# A minibinder against a Roadblock/LC7 domain

A phenylalanine in an acidic loop is the only aromatic residue of this site, which continues across a helix to a strand. The target is a Roadblock/LC7 domain-containing protein from Rhodanobacteraceae, and the binder has 67 residues. Every structure here, and every gain, loss or neutral effect, is computed rather than measured.

Target: MNTIADKDYAAEAAVCQRHVDSLVATHTGIRGAVIATTDGFEIAAHVDSSVSVAKLAAMVSSLSALSEAVSRESKIGSSRDLMIDAESGRLLLVDASTGARKRVLAVLCDNRETLGQALWAVRSCREAILRELEGH

Starting binder: SREERIERLRLRLEIFKAFAARVLANGRDPETGIRFAVDGSRISPEVFARAADIHRRSLIRRIEELE

Predicted complex (target, then binder):
Amino acid sequence: MNTIADKDYAAEAAVCQRHVDSLVATHTGIRGAVIATTDGFEIAAHVDSSVSVAKLAAMVSSLSALSEAVSRESKIGSSRDLMIDAESGRLLLVDASTGARKRVLAVLCDNRETLGQALWAVRSCREAILRELEGH
Amino acid sequence: SREERIERLRLRLEIFKAFAARVLANGRDPETGIRFAVDGSRISPEVFARAADIHRRSLIRRIEELE
């Protein structure tokens, strides 16, 4: 446990929250977004009020771990992203880690976003978050 | 806290087990299966099954270590 990390976490959470709010607001086909630690704790979320943020964070953290296990089984190194493509939409996960701080950004989009549009939006959001957290 | 970590690990285990079972059942039907891609490469059911087992065992071990 780390009480000092709780204070650092608050500043991090504010940055992450602004970016996920913007991502959902500016892309009509993006229905929700969450940033979580790889231990399954939410950092930021923009989801419908009927969605359990804790359950979503738990799910995406396990999907991130699964993606890493897949990469090891396939001997292709560390995983960069995971896509789950289903009938009514897609779930996209991208790594959003900085150094030892492991994070995953997950986005739920419907079929109004093409795969390319969704990937571009998610990767752009990640890059903006990492840039803001890195040094400014 | 330790208690929060155990609770979250148990939640992850329950959700992941149900999800993995559903994927394996659907992923064996090439016409209707859920599609997974890591770094743009689609994942075979065999690779998924092994990776899922690794993750499931990791969660169980972490719970046992904390309890």

Each step changes the binder and is compared with the working design, the best so far.

## The first helix and the strand

Step 1 makes Ile15Leu and Val38Asn. Predicted binding is reduced. Leu15 keeps target Lys55 but loses Met59, and Asn38 gives up valine's packing on target Ser67 and Val70. Backbone hydrogen bonds to target Met83 and Asp85 also disappear, suggesting that a polar residue at 38 loosens the strand pairing.

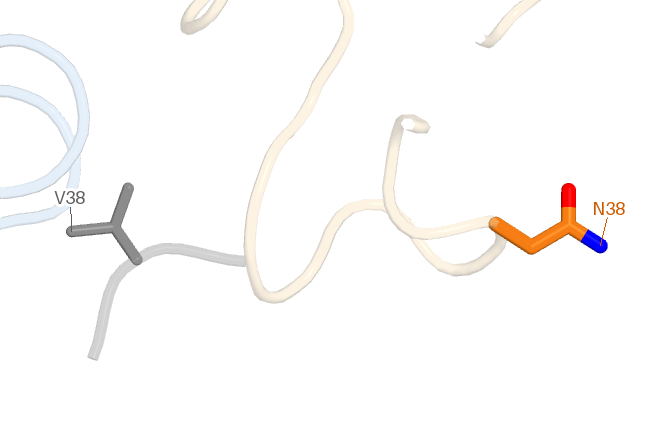
Val38Asn, with the old binder laid onto the new pose: old side chains are gray, new ones orange and target residues blue, though none is near enough to draw here. Only one of the repeated predictions is pictured each time, with dashes for its possible hydrogen bonds; the text follows the consensus of the predictions, so the two can differ.

The step 2 variant, Leu11Ala with Ala37Gly and Ile43Lys, is modelled as a much weaker binder. It has no reliable placement on the target. The replaced residues lay against target Lys55 and Ala58, Met83, and Val70 respectively, so lost nonpolar surface is a plausible cause.

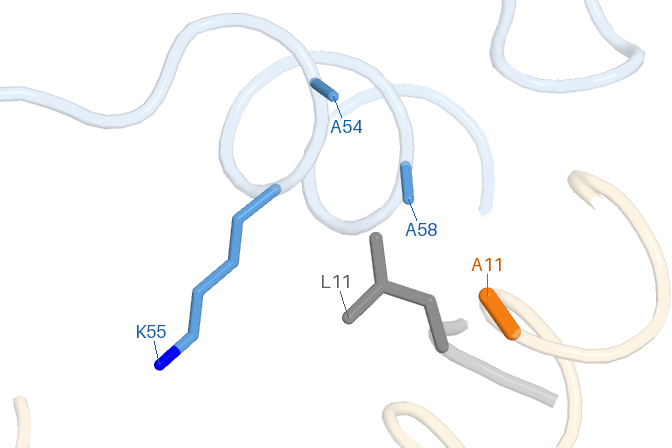
Leu11Ala with target Ala54, Lys55 and Ala58.

Step 3 tests Arg12Gln, Ile15Leu and Ile34Leu. The predicted verdict is a gain. Gln12 drops arginine's contacts with target Ser61 but still hydrogen-bonds to Ser62 and the backbone of Thr38 and Asp39. Leu15 holds target Lys55 and Met59, Leu34 stays peripheral, and binder Arg62 gains a bond to the target Thr38 backbone. No single change can be credited, and all three enter the working design.

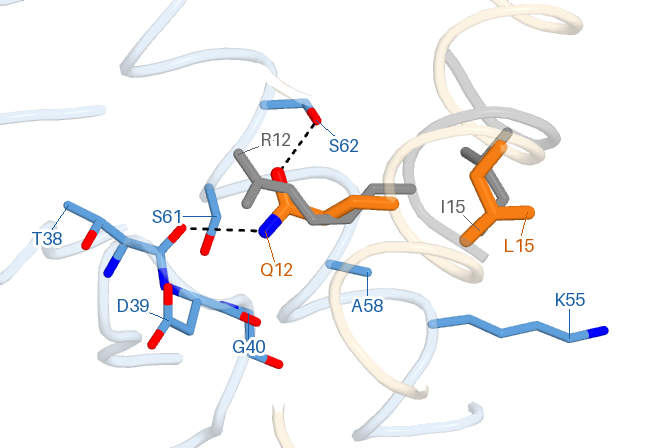
Arg12Gln and Ile15Leu with target Thr38, Asp39, Gly40, Lys55, Ala58, Ser61 and Ser62.

## Along the target helix

As I read step 4, Leu15Ala, Ile43Leu and Arg62Ala are a large predicted loss. The complex cannot be modelled with confidence. The changes shorten a side chain resting on target Met59, reshape one on Val70 and remove a salt bridge to target Asp39. Any of these could matter.

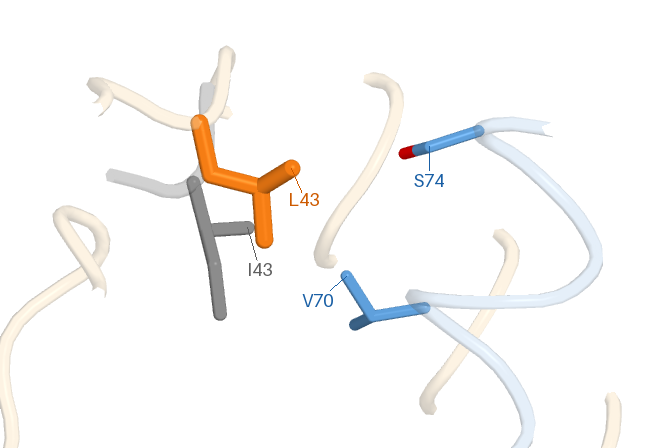
Ile43Leu, laid onto the earlier design's pose, with target Val70 and Ser74.

With Ala37Asp, Ala51Val and Ala52Ile in step 5, computed binding suffers badly. Val51 adds target Leu66 and Glu73 to its partners, and Ile52 only brushes Leu66. Asp37, however, loses both packing and backbone bonding to target Met83, and the bond to Asp85 goes too. A carboxylate probably suits a strand carrying Asp81 and Asp85 poorly.

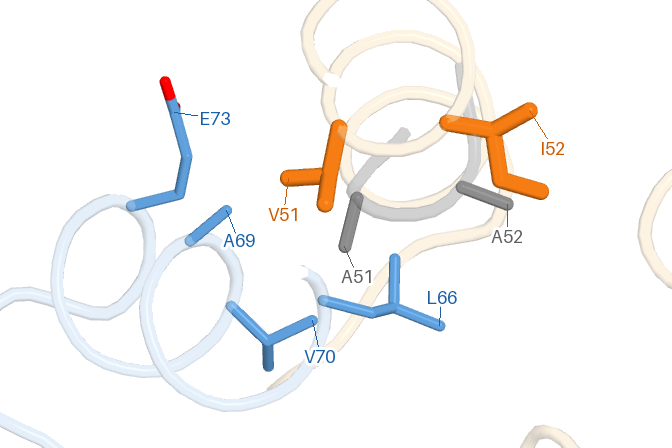
Ala51Val and Ala52Ile with target Leu66, Ala69, Val70 and Glu73.

After Phe16Met and Ala37Gln in step 6, predicted binding is reduced. Flexible Met16 keeps target Ser62 and Leu66 and adds Leu63. Gln37 leaves target Met83, and the Asp85 backbone bond again breaks, which makes the strand the likelier problem.

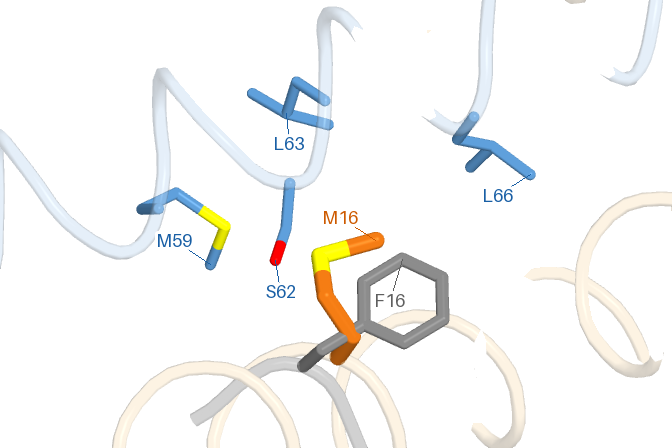
Phe16Met with target Met59, Ser62, Leu63 and Leu66.

Step 7's variant, carrying Arg35Val, Ala51Tyr and His55Glu, appears far weaker in the model. No dependable pose emerges. Tyrosine may be too bulky where alanine met target Ala69 and Val70, and glutamate may not replace histidine's packing and hydrogen bond at target Ser62.

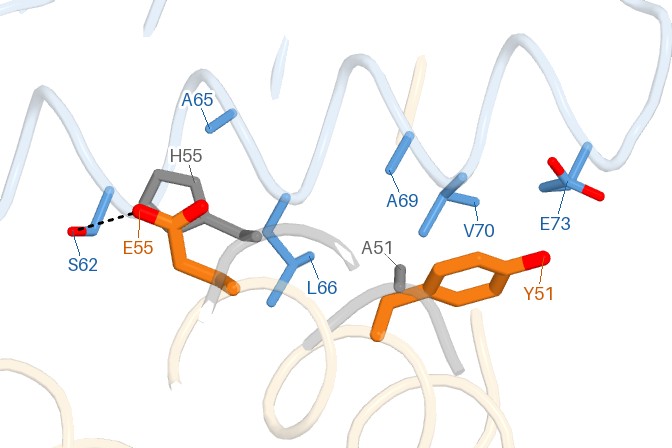
Ala51Tyr and His55Glu with target Ser62, Ala65, Leu66, Ala69, Val70 and Glu73.

## The strand edge and the acidic loop

Step 8 tests Leu34Lys, Phe36Val and Gly40Ala. The computed verdict is a loss. None of the new residues holds a lasting contact, though only Phe36 had a firm one, on target Ile84. Valine may be too short to reach it. The bond to target Asp85 and binder Val38's packing on target Val70 also go.

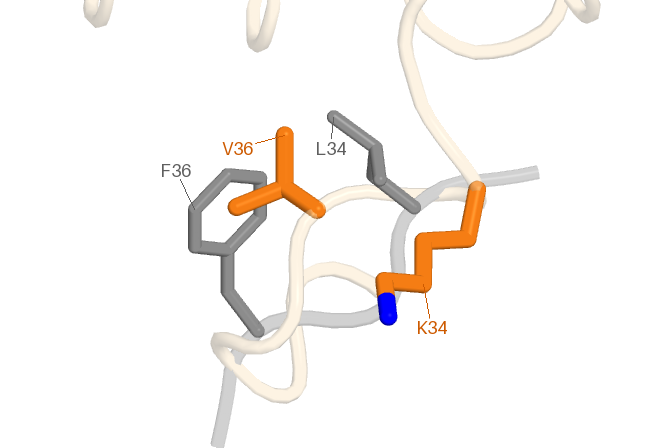
Phe36Val and Leu34Lys, with the old binder laid onto the new pose and no target residue near enough to draw.

In step 9, I read Arg8Phe, Phe16Asn and Ile43Glu as a severe predicted loss. The binder's position becomes uncertain. Phenylalanine cannot reproduce Arg8's salt bridge to target Glu42 or its hydrogen bond to the Gly40 backbone. The other changes put polar groups where hydrophobic ones covered target Leu66 and Val70.

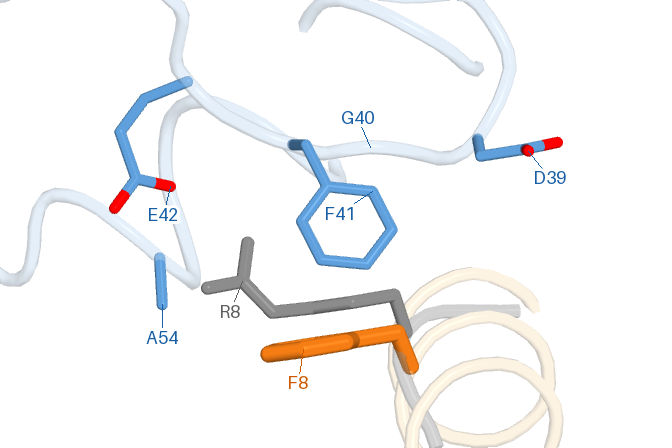
Arg8Phe, laid onto the earlier design's pose, with target Asp39, Gly40, Phe41, Glu42 and Ala54.

As for step 10, with Gln12Glu, Leu34Glu and Arg62Thr, predicted binding suffers greatly. Glu12 trades the target loop's backbone for bonds to Ser61 and Ser62, while Glu34 picks up target Ala86. Both Thr62 and binder Arg5 are left without salt bridges to target Asp39. The shift toward negative charge probably clashes with this acidic loop.

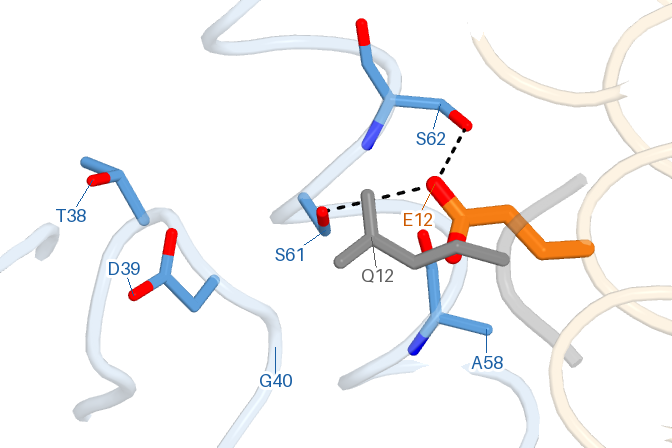
Gln12Glu with target Thr38, Asp39, Gly40, Ala58, Ser61 and Ser62.

## The helix face and its borders

Following Leu11Phe and Val38Asn in step 11, modelled binding is reduced. Phe11 adds target Lys55 to Ala54 and Ala58, but binder Gln12 loses its bonds to the target loop. As in step 1, Asn38 abandons target Ser67 and Val70, again suggesting that this spot prefers a nonpolar side chain.

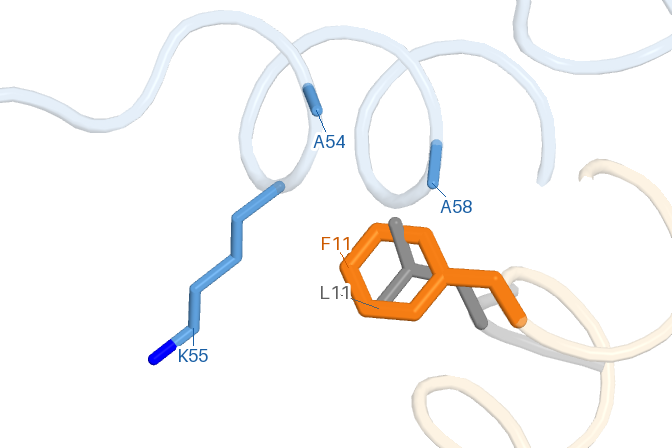
Leu11Phe with target Ala54, Lys55 and Ala58.

The Leu15Pro, Ala37Ile and His55Leu variant of step 12 is predicted to bind far more weakly. Its docking is unresolved. Proline may disrupt the binder's first helix, isoleucine adds bulk by target Met83, and leucine cannot make histidine's hydrogen bond to target Ser62.

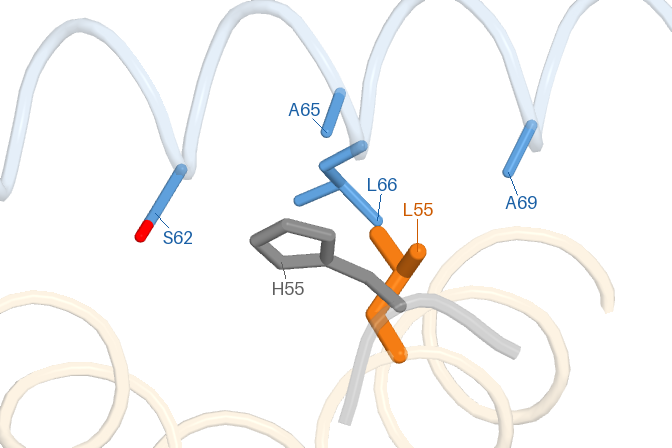
His55Leu with target Ser62, Ala65, Leu66 and Ala69.

Step 13 tests Gln12Trp and Arg35Lys. The predicted verdict is a heavy loss. There is no trustworthy pose to inspect. Lysine keeps the charge at a position that bonded to target Asp85 through its backbone, so I suspect tryptophan, which may crowd glutamine's place between the target loop and Ser62.

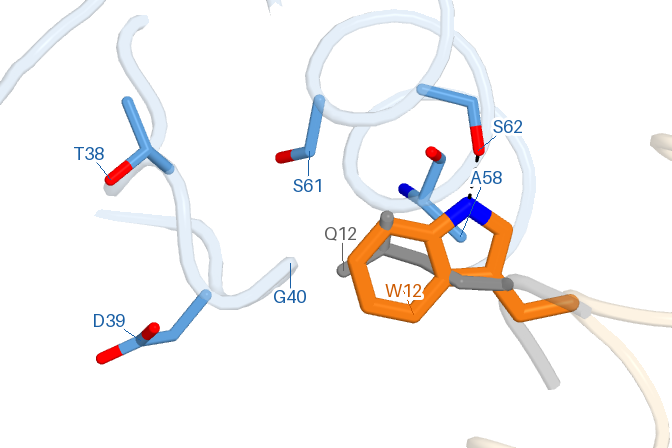
Gln12Trp with target Thr38, Asp39, Gly40, Ala58, Ser61 and Ser62.

## The strand and its flanking loops

To my eye, step 14's Arg5Glu, Arg35Asn and Ala37Gly amount to a predicted loss. Glu5 forfeits arginine's salt bridge to target Asp39 and packing on Phe41, and binder Arg8 loses target Gly40 and Glu42. Asn35 and Gly37 only graze target Met83, leaving the backbone bonds to Met83 and Asp85 unmade.

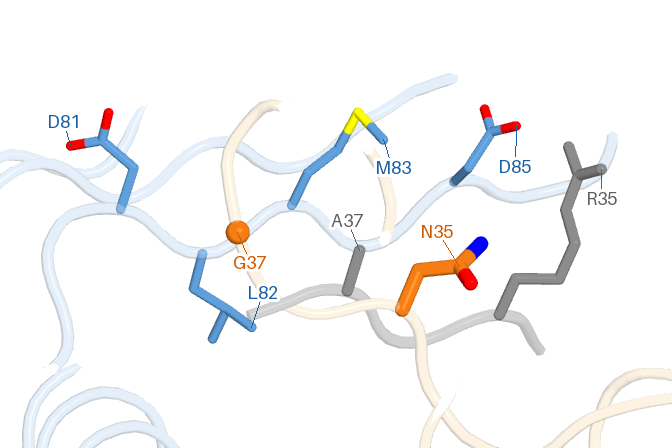
Arg35Asn and Ala37Gly, with the old binder laid onto the new pose, beside target Asp81, Leu82, Met83 and Asp85.

With Phe36Ile and Asp39Asn in step 15, predicted binding improves greatly. Binder Asp39 sat close to the like charge of target Asp81. Neutral Asn39 keeps the hydrogen bonds to target Arg80 and Asp81, adds one to the Ser78 backbone and reaches Ile76. Ile36, a branched residue suited to strands, meets target Leu82 as well as Ile84, while binder Phe19 and Val38 gain those targets' Ile84 and Leu82 side chains respectively. Relieved repulsion and better packing may both contribute, and both changes join the working design.

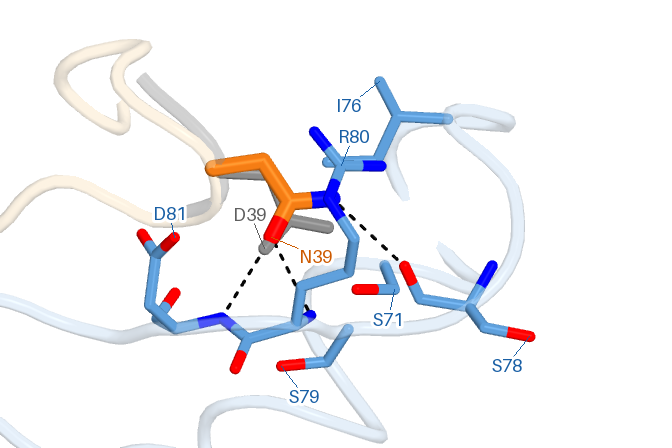
Asp39Asn with target Ser71, Ile76, Ser78, Ser79, Arg80 and Asp81.

## The first helix against the loop

After Gln12Ser and Arg35Gln in step 16, predicted binding is essentially unchanged. Ser12 keeps its hydrogen bond to target Ser62 and swaps the target Asp39 backbone for that of Ala58. Gln35 preserves the backbone bond to target Asp85. The working design stays as it is.

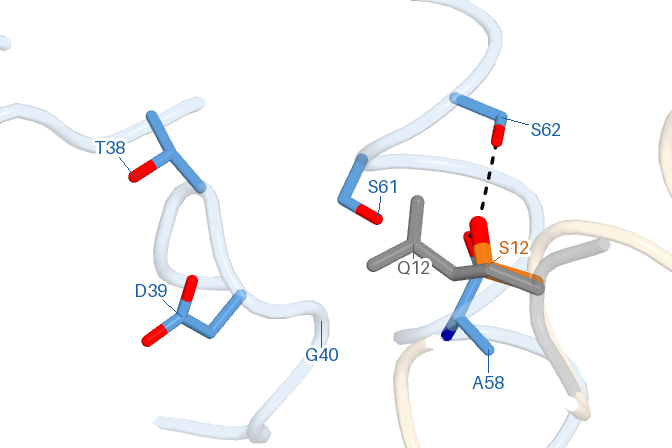
Gln12Ser with target Thr38, Asp39, Gly40, Ala58, Ser61 and Ser62.

Step 17's variant, with Arg8Asp, Leu15Gln and Ala51Val, is modelled as much weaker. Asp8 loses target Gly40, Phe41 and Glu42, plausibly through repulsion, and binder Arg5's salt bridge goes too. Gln15 only skims target Lys55. Val51 adds target Leu66, but as in step 5 its own effect cannot be separated.

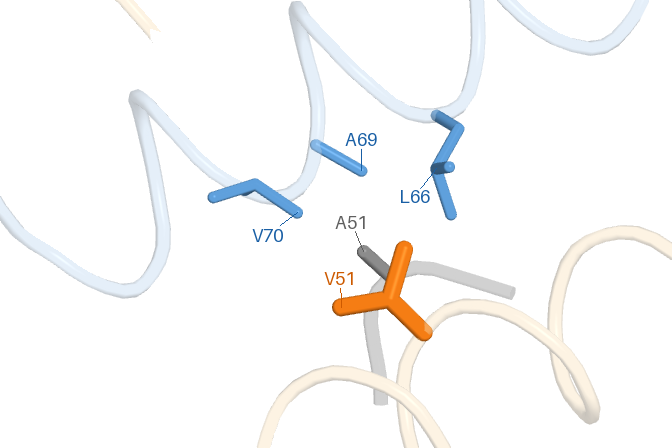
Ala51Val with target Leu66, Ala69 and Val70.

## What the target wants

The best design comes from step 15 and carries Arg12Gln, Ile15Leu, Ile34Leu, Phe36Ile and Asp39Asn. Its modelled interface is confident, and it is predicted to bind far better than the start.

Final binder: SREERIERLRLQLELFKAFAARVLANGRDPETGLRIAVNGSRISPEVFARAADIHRRSLIRRIEELE

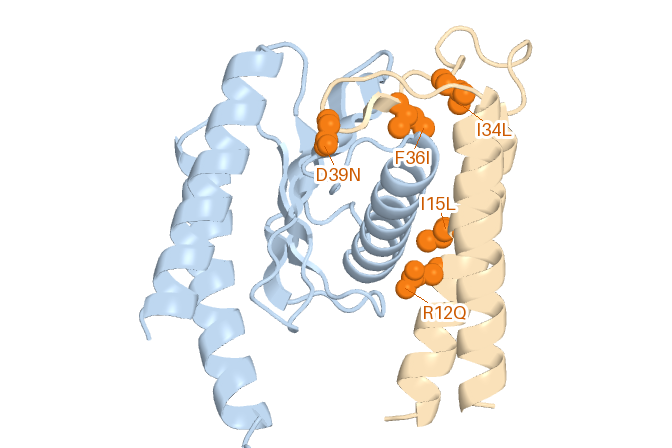
The final complex, with the target pale blue, the binder pale orange and side chains that differ from the start as orange spheres.

At the acidic loop, the predictions favor arginines at binder positions 5, 8 and 62 to pair with target Asp39 and Glu42, and a modest, neutral hydrogen-bonding residue at 12. Along the target helix, they favor nonpolar side chains at binder 11, 15, 16, 19, 38 and 43, alanine at 51, and histidine at 55 facing target Ser62.

At the strand edge, they favor intact backbone pairing with target Asp81, Met83 and Asp85, supported by binder Ile36, Ala37 and an uncharged Asn39. Since changes always came in groups, these preferences are inferences. The features to avoid appear to be negative charge near the target's acidic residues, polar groups over Val70, large rings at binder 12 or 51, and anything that unzips the paired strands.